We start with a 65-residue minibinder modelled against a WG repeat-containing protein from Gammaproteobacteria, or possibly one domain of it.

Target sequence: RILINNNGVNLSENTFDDIRPFNPDIAVAKIGVYDKHKKIDYRYGYINTHGEWVIPATYTAASDFNNGFAVVSRDVKQIIINASGDITTIVPNKIKMEPLNNGYWLKTFLKNSKGKQISISNEIIKNKDEVVVKNVNPVLVAK

Starting binder: SLSPEQRKERRQIIRIYLRQQGYSEEQAQEAISLYFKSGLSFEDFNLRLEDAVEEGKENFPKIFQ

The predicted pose of the binder on its target:
Amino acid sequence: RILINNNGVNLSENTFDDIRPFNPDIAVAKIGVYDKHKKIDYRYGYINTHGEWVIPATYTAASDFNNGFAVVSRDVKQIIINASGDITTIVPNKIKMEPLNNGYWLKTFLKNSKGKQISISNEIIKNKDEVVVKNVNPVLVAK
Amino acid sequence: SLSPEQRKERRQIIRIYLRQQGYSEEQAQEAISLYFKSGLSFEDFNLRLEDAVEEGKENFPKIFQ
Repeated sequence: RILINNNGVNLSENTFDDIRPFNPDIAVAKIGVYDKHKKIDYRYGYINTHGEWVIPATYTAASDFNNGFAVVSRDVKQIIINASGDITTIVPNKIKMEPLNNGYWLKTFLKNSKGKQISISNEIIKNKDEVVVKNVNPVLVAK
Repeated sequence: SLSPEQRKERRQIIRIYLRQQGYSEEQAQEAISLYFKSGLSFEDFNLRLEDAVEEGKENFPKIFQ
């Protein structure tokens, strides 16, 4: 994909496999990872409105920014980053963080049982630390 | 077969996690050294580290005994 302005002018020399909506001045973009000319995976990063990388495409998963923070995955680990790409919080492997709308997050507590992780409880939090609701049905919240 | 970038990132993740949990920089560096000597996957090491933090352990070499 190619980033263009309202006049159809190409704004960037970069090409992307996809670009999510800007919010408002930053967007998730993904690029392909190739092995012998075959696309084998994707990497996610963040671009400005000029199509320039603000945060390089190194993540295996990335959320939209949610009130100034995003959750990304790298190397089987979730981390929370700010708009500059700085790590602000390490998400323990016993916790899963999923963005909801408007600065809310679904925080799921996990237990390793017989080699697989299972959910034992959850909570909705605001701005990554204020608990608002406990033990909701995740099917009803955002999916 | 870890790349230099992966090694740097794993050090940073362990360090930041432990510093956020109130451990000293010296304790964080000891845990990083232990990870690379352990032969464990990053996921398995982090699960054991999280257990040790939850139990309030101060001496990380014992988390693999």

The binder sits on the target with two helices. On helix 1, Q12, I13, I16 and Y17 cover the target's I87 and I90, while Q20 hydrogen-bonds to the target backbone at T88 and I90. Binder E9 and R10 form salt bridges with target R74 and D75. On helix 3, E50 pairs with target K77, and L47, D51 and E54 gather around target K94. Every structure and outcome here is a computed prediction, with no lab measurement behind it. Each trial mutates the best design so far, the incumbent.

Problem: Should we prioritize Q21M when choosing which binders to make?

Solution: Yes, predicted binding rises, and Q21M joins the incumbent. This helix 1 position trades a polar amide for a flexible, hydrophobic side chain, but neither holds a steady contact with the target in this comparison. Elsewhere, binder Q20 and E50 lose their hydrogen bonds to the backbone of target T88 and K94, respectively. The contacts do not explain the gain.

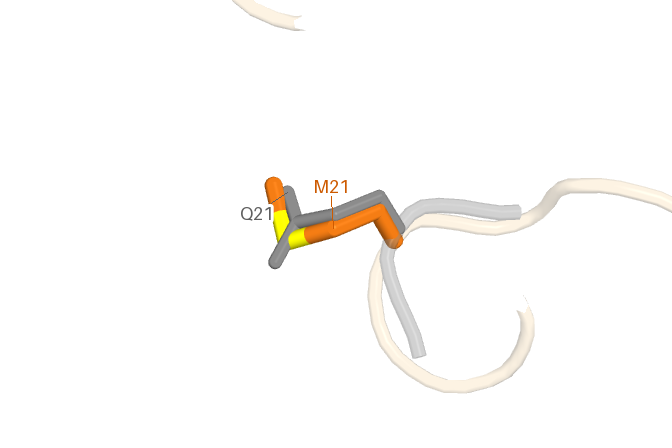
Q21M, with the old side chain gray and the new one orange; target residues, blue in close-ups, are too distant to be drawn here. Dashes in these pictures mark polar contacts in a single prediction; the text goes by what most predictions agree on, which may be fewer bonds.

Problem: Determine whether the E50K variant retains, exceeds, or falls short of the incumbent's predicted binding.

Solution: It falls far short. From helix 3, E50 forms a salt bridge with target K77, rests against P92 and N93, and hydrogen-bonds to the N93 backbone. With lysine, the binder cannot be placed reliably. A likely reason is that lysine brings a positive charge toward target K77 and cannot accept a hydrogen bond as glutamate does.

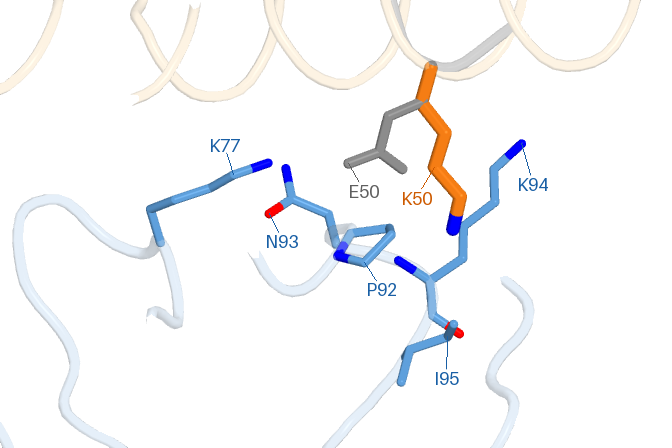
E50K laid onto the earlier pose, with target K77, P92, N93, K94 and I95.

Problem: What's the binding outcome of E50L?

Solution: A large predicted reduction, again without a dependable pose. Leucine is close to glutamate in size and could in principle lie against target P92, but it offers nothing polar to K77 or the N93 backbone. Since a neutral replacement also fares badly, repulsion alone seems an insufficient explanation at this position. The carboxylate itself probably matters.

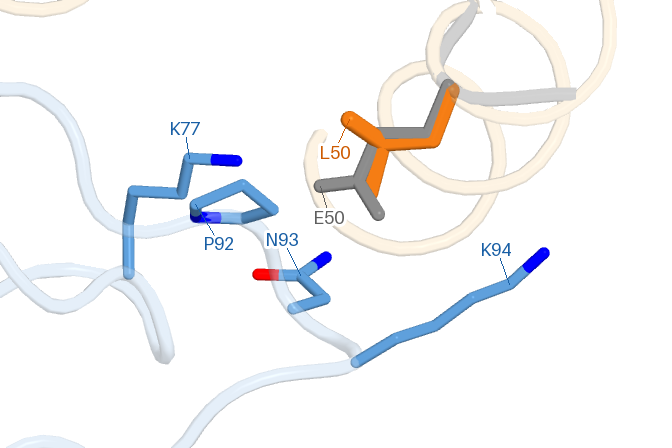
E50L laid onto the earlier pose, with target K77, P92, N93 and K94.

Problem: Does E50R deserve priority among the binders to make?

Solution: No, predicted binding falls sharply, and the binder's placement is uncertain. Arginine is long and rich in hydrogen-bond donors, yet it cannot replace the salt bridge to target K77. All three substitutions remove the negative charge, which is the simplest reading of their shared result. The incumbent keeps E50.

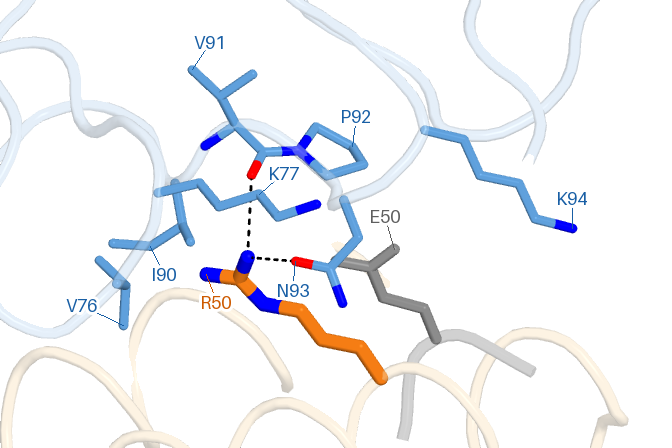
E50R among target V76, K77 and the stretch from I90 to K94.

Problem: Does Y17N retain, exceed, or fall short of the incumbent's binding?

Solution: It is predicted to fall far short. Y17 on helix 1 lies against target I90, and the asparagine variant finds no convincing pose. An aromatic ring offers a broad face to a hydrophobic side chain, and the small, polar asparagine probably cannot supply that cover.

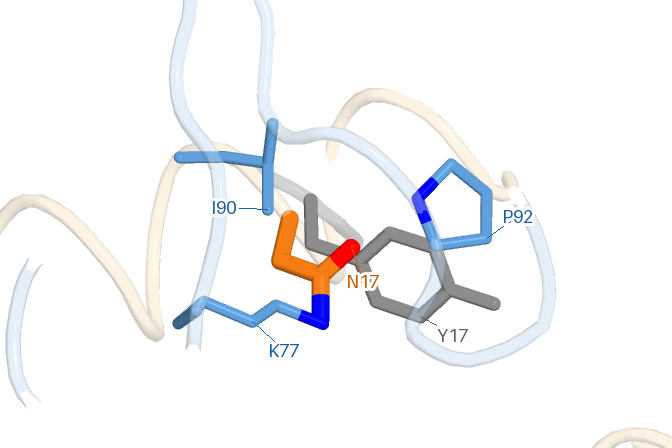
Y17N beside target K77, I90 and P92.

Problem: What happens to binding with Q20T?

Solution: A predicted reduction. In the incumbent, Q20 on helix 1 both touches target I90 and hydrogen-bonds to its backbone. The threonine variant's pose is too uncertain for us to read its contacts. Threonine can form hydrogen bonds, but it may be too short to reach that backbone, and its branched shape is less comfortable in a helix.

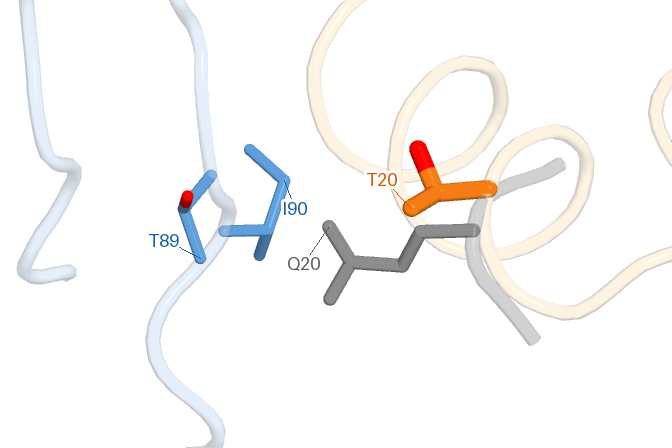
Q20T beside target T89 and I90.

Problem: Should we move N46R up the list of binders to make?

Solution: There is no particular reason to, since predicted binding is about the same. N46 on helix 3 only grazes target K77 and N93, whereas arginine lies against K77. The pose shifts, bringing binder L47 onto target N93, while binder R10 loses its salt bridge to D75 and binder E9 eases away from R74 and D75. Gains and losses may cancel, and the incumbent stands.

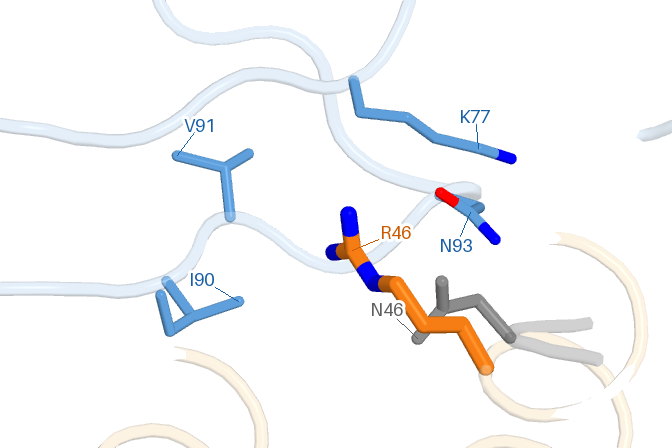
N46R with target K77, I90, V91 and N93.

Problem: Determine whether E43N retains, exceeds, or falls short of the incumbent's predicted binding.

Solution: It exceeds it by a wide margin, and E43N is carried forward alongside Q21M. E43 on helix 3 makes only glancing contact with target V76 and N93. Asparagine settles against V76, and the shifted pose brings binder L47 onto target N93. A shorter, uncharged side chain is plausibly easier to accommodate beside a hydrophobic valine. The L47 contact also appears with N46R, so it is unlikely to explain the gain alone.

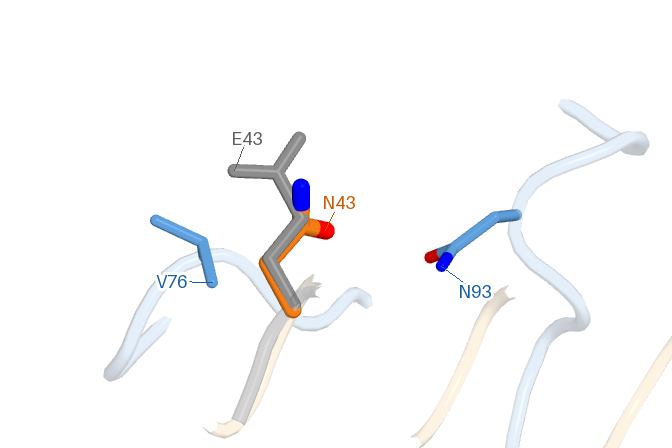
E43N with target V76 and N93, the old binder laid onto the new pose.

Problem: What's the binding outcome of Q20Y?

Solution: A large predicted reduction. Glutamine fits against target I90 and bonds to its backbone, while tyrosine leaves the binder with no trustworthy placement. Its rigid ring probably cannot present a polar group at the same spot. Taken with Q20T, this suggests that the site needs a particular reach and hydrogen-bonding geometry.

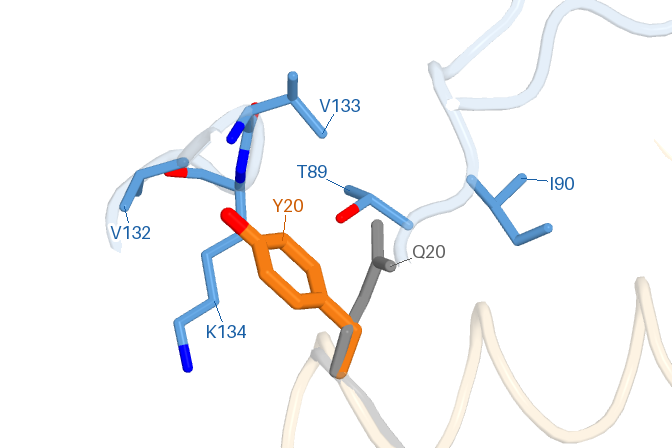
Q20Y laid onto the earlier pose, with target T89, I90, V132, V133 and K134.

Problem: Should we prioritize a binder carrying both F42Y and E58K?

Solution: No, predicted binding falls, and neither mutation is kept. F42 on helix 3 only brushes target D75, and tyrosine makes fuller contact with it. The pose shifts, and binder Q12 gains a contact with target I87. Binder position 58, in a loop, has no lasting contact with either charge. The added contacts do not explain the decline, and we cannot assign it to one mutation.

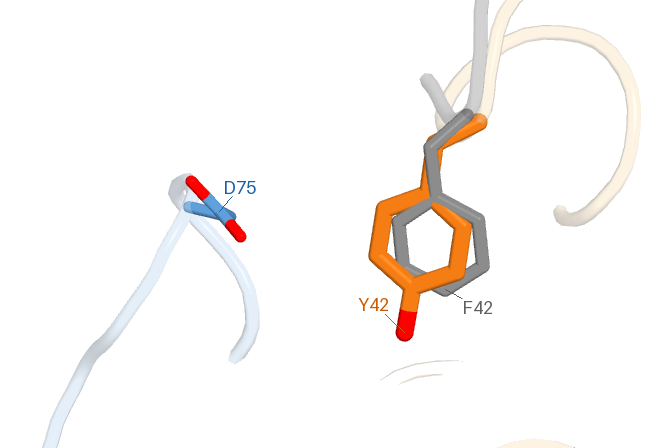
F42Y beside target D75.

Problem: Does E9W retain, exceed, or fall short of the incumbent's binding?

Solution: It roughly retains it in the prediction, so the incumbent stays. E9 on helix 1 forms a salt bridge with target R74 but sits near the like charge of D75. Tryptophan instead spreads over target R74, D75, I79 and I87. As the pose shifts, binder E5 takes up a salt bridge with R74, and binder N43 exchanges its V76 contact for a hydrogen bond to N93. The new interactions seem to be worth about as much as the old.

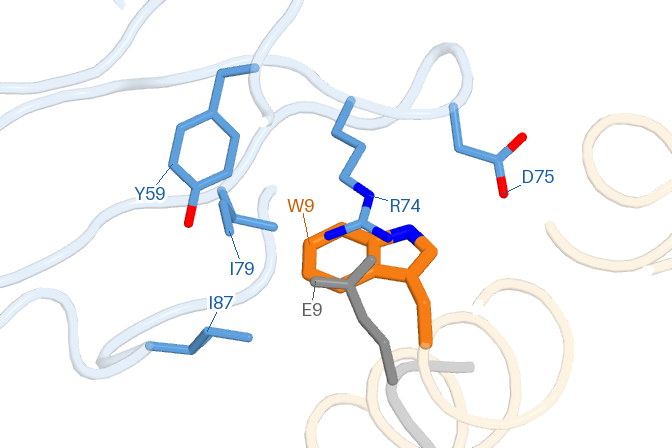
E9W with target Y59, R74, D75, I79 and I87.

Problem: What's the binding outcome of L47E together with E58T?

Solution: A predicted improvement, and both mutations enter the incumbent. L47 on helix 3 rests on target N93, which glutamate scarcely reaches. Binder loop position 58 has no steady contact before or after. A polar residue might suit position 47 if it is partly exposed to water, but the contacts give no clear explanation, and neither mutation can take the credit alone.

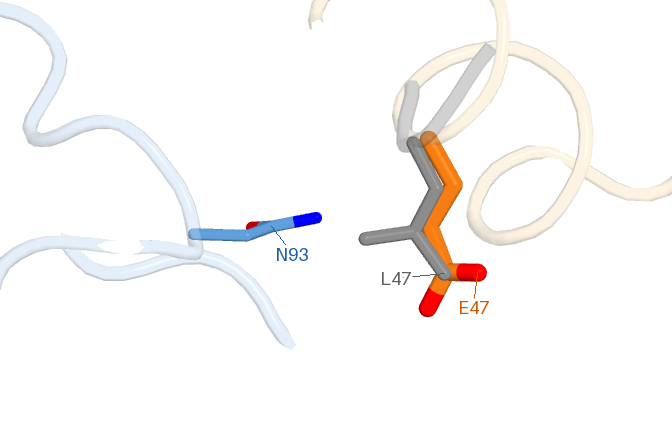
L47E beside target N93.

Problem: Is Y23R worth prioritizing?

Solution: Not especially, as predicted binding is essentially unchanged. Neither tyrosine nor arginine at this binder loop position keeps in contact with the target, which may be why exchanging a ring for a positive charge matters so little. The incumbent keeps Y23.

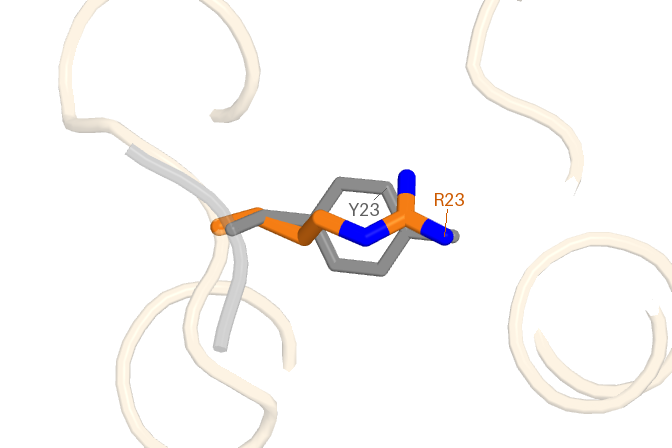
Y23R, with no target residue near enough to draw.

Problem: Determine whether Q20E retains, exceeds, or falls short of the incumbent's predicted binding.

Solution: It falls far short. In the incumbent, Q20 lies against target I90 and hydrogen-bonds to the backbone of both I90 and V133. Glutamate keeps a bond to I90, loses the one to V133, and leans on T89 instead. Target D75 also loses its salt bridge with binder R10 and its contact with binder F42.

Glutamate has nearly the shape of glutamine, but it is charged and can only accept hydrogen bonds, whereas an amide can also donate them. Threonine, tyrosine and glutamate all lack an amide at glutamine's reach, which is probably what this stretch of exposed backbone favors.

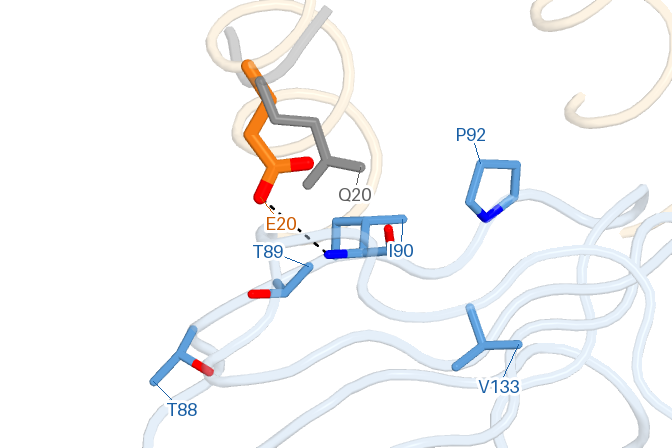
Q20E with target T88, T89, I90, P92 and V133.

Problem: What does P61G do to binding?

Solution: No meaningful shift is predicted, and the mutation is not kept. Replacing rigid proline with flexible glycine can alter a backbone considerably. Here, though, the position lies in binder helix 4 and makes no steady target contact either way, so the interface probably feels little of it.

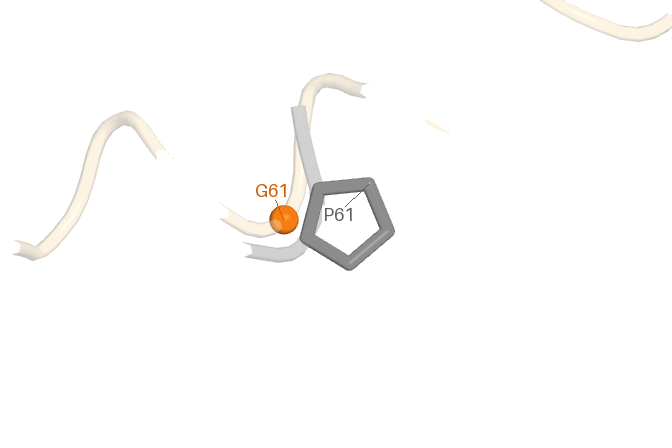
P61G, with no target residue within drawing range.

Problem: Should we prioritize E54R when choosing which binders to make?

Solution: No, predicted binding drops steeply. E54 on helix 3 lies against target K94 and forms a salt bridge with it. Arginine puts a positive charge near that same lysine. Turning an attraction into a repulsion is the likely cause, and the incumbent keeps E54.

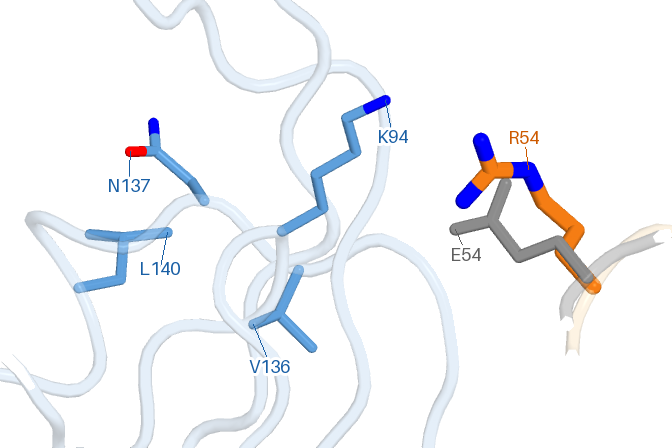
E54R with target K94, V136, N137 and L140.

The best design overall carries Q21M, E43N, L47E and E58T. Its predicted binding is far better than that of the starting design, and its interface is modelled with confidence.

Final binder: SLSPEQRKERRQIIRIYLRQMGYSEEQAQEAISLYFKSGLSFNDFNERLEDAVEEGKTNFPKIFQ

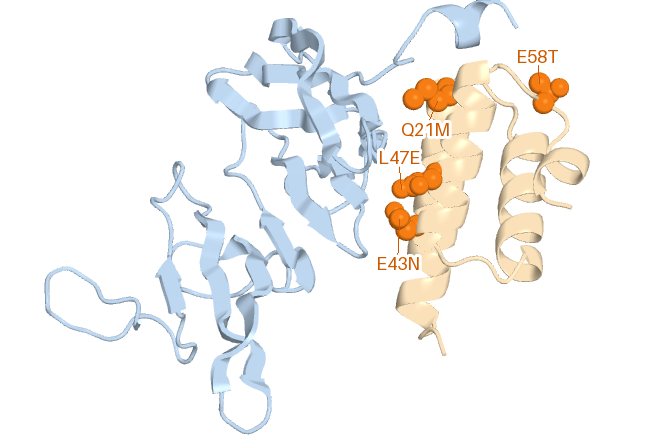
The whole final complex, with the target pale blue, the binder pale orange, and side chains that differ from the start as orange spheres.

What, then, does this target want from a binder? Along helix 1, the predictions favor hydrophobic cover for target I87, I90 and P92, supplied by I13, I16 and the large ring of Y17. They favor glutamine at position 20, bonding to the target backbone at I90 and V133. Beside it, M21 rests against target K134 and N135 in the final model, although that contact is not steady when the mutation first appears. Binder E9 and R10 pair with target R74 and D75, and position 9 also tolerates tryptophan.

Along helix 3, the predictions favor acidic side chains facing the target's lysines: E50 for K77 and the N93 backbone, and D51 and E54 for K94. Binder F42 rests on target D75, and neutral asparagine is preferred to glutamate at position 43, although its V76 contact does not persist in the final model. E47 and T58 are supported only as a pair.

The changes to avoid, by these predictions, are removing the acid at binder position 50, reversing the charge at 54, putting a small polar residue at 17, and replacing the amide at 20, even with a side chain of nearly the same shape.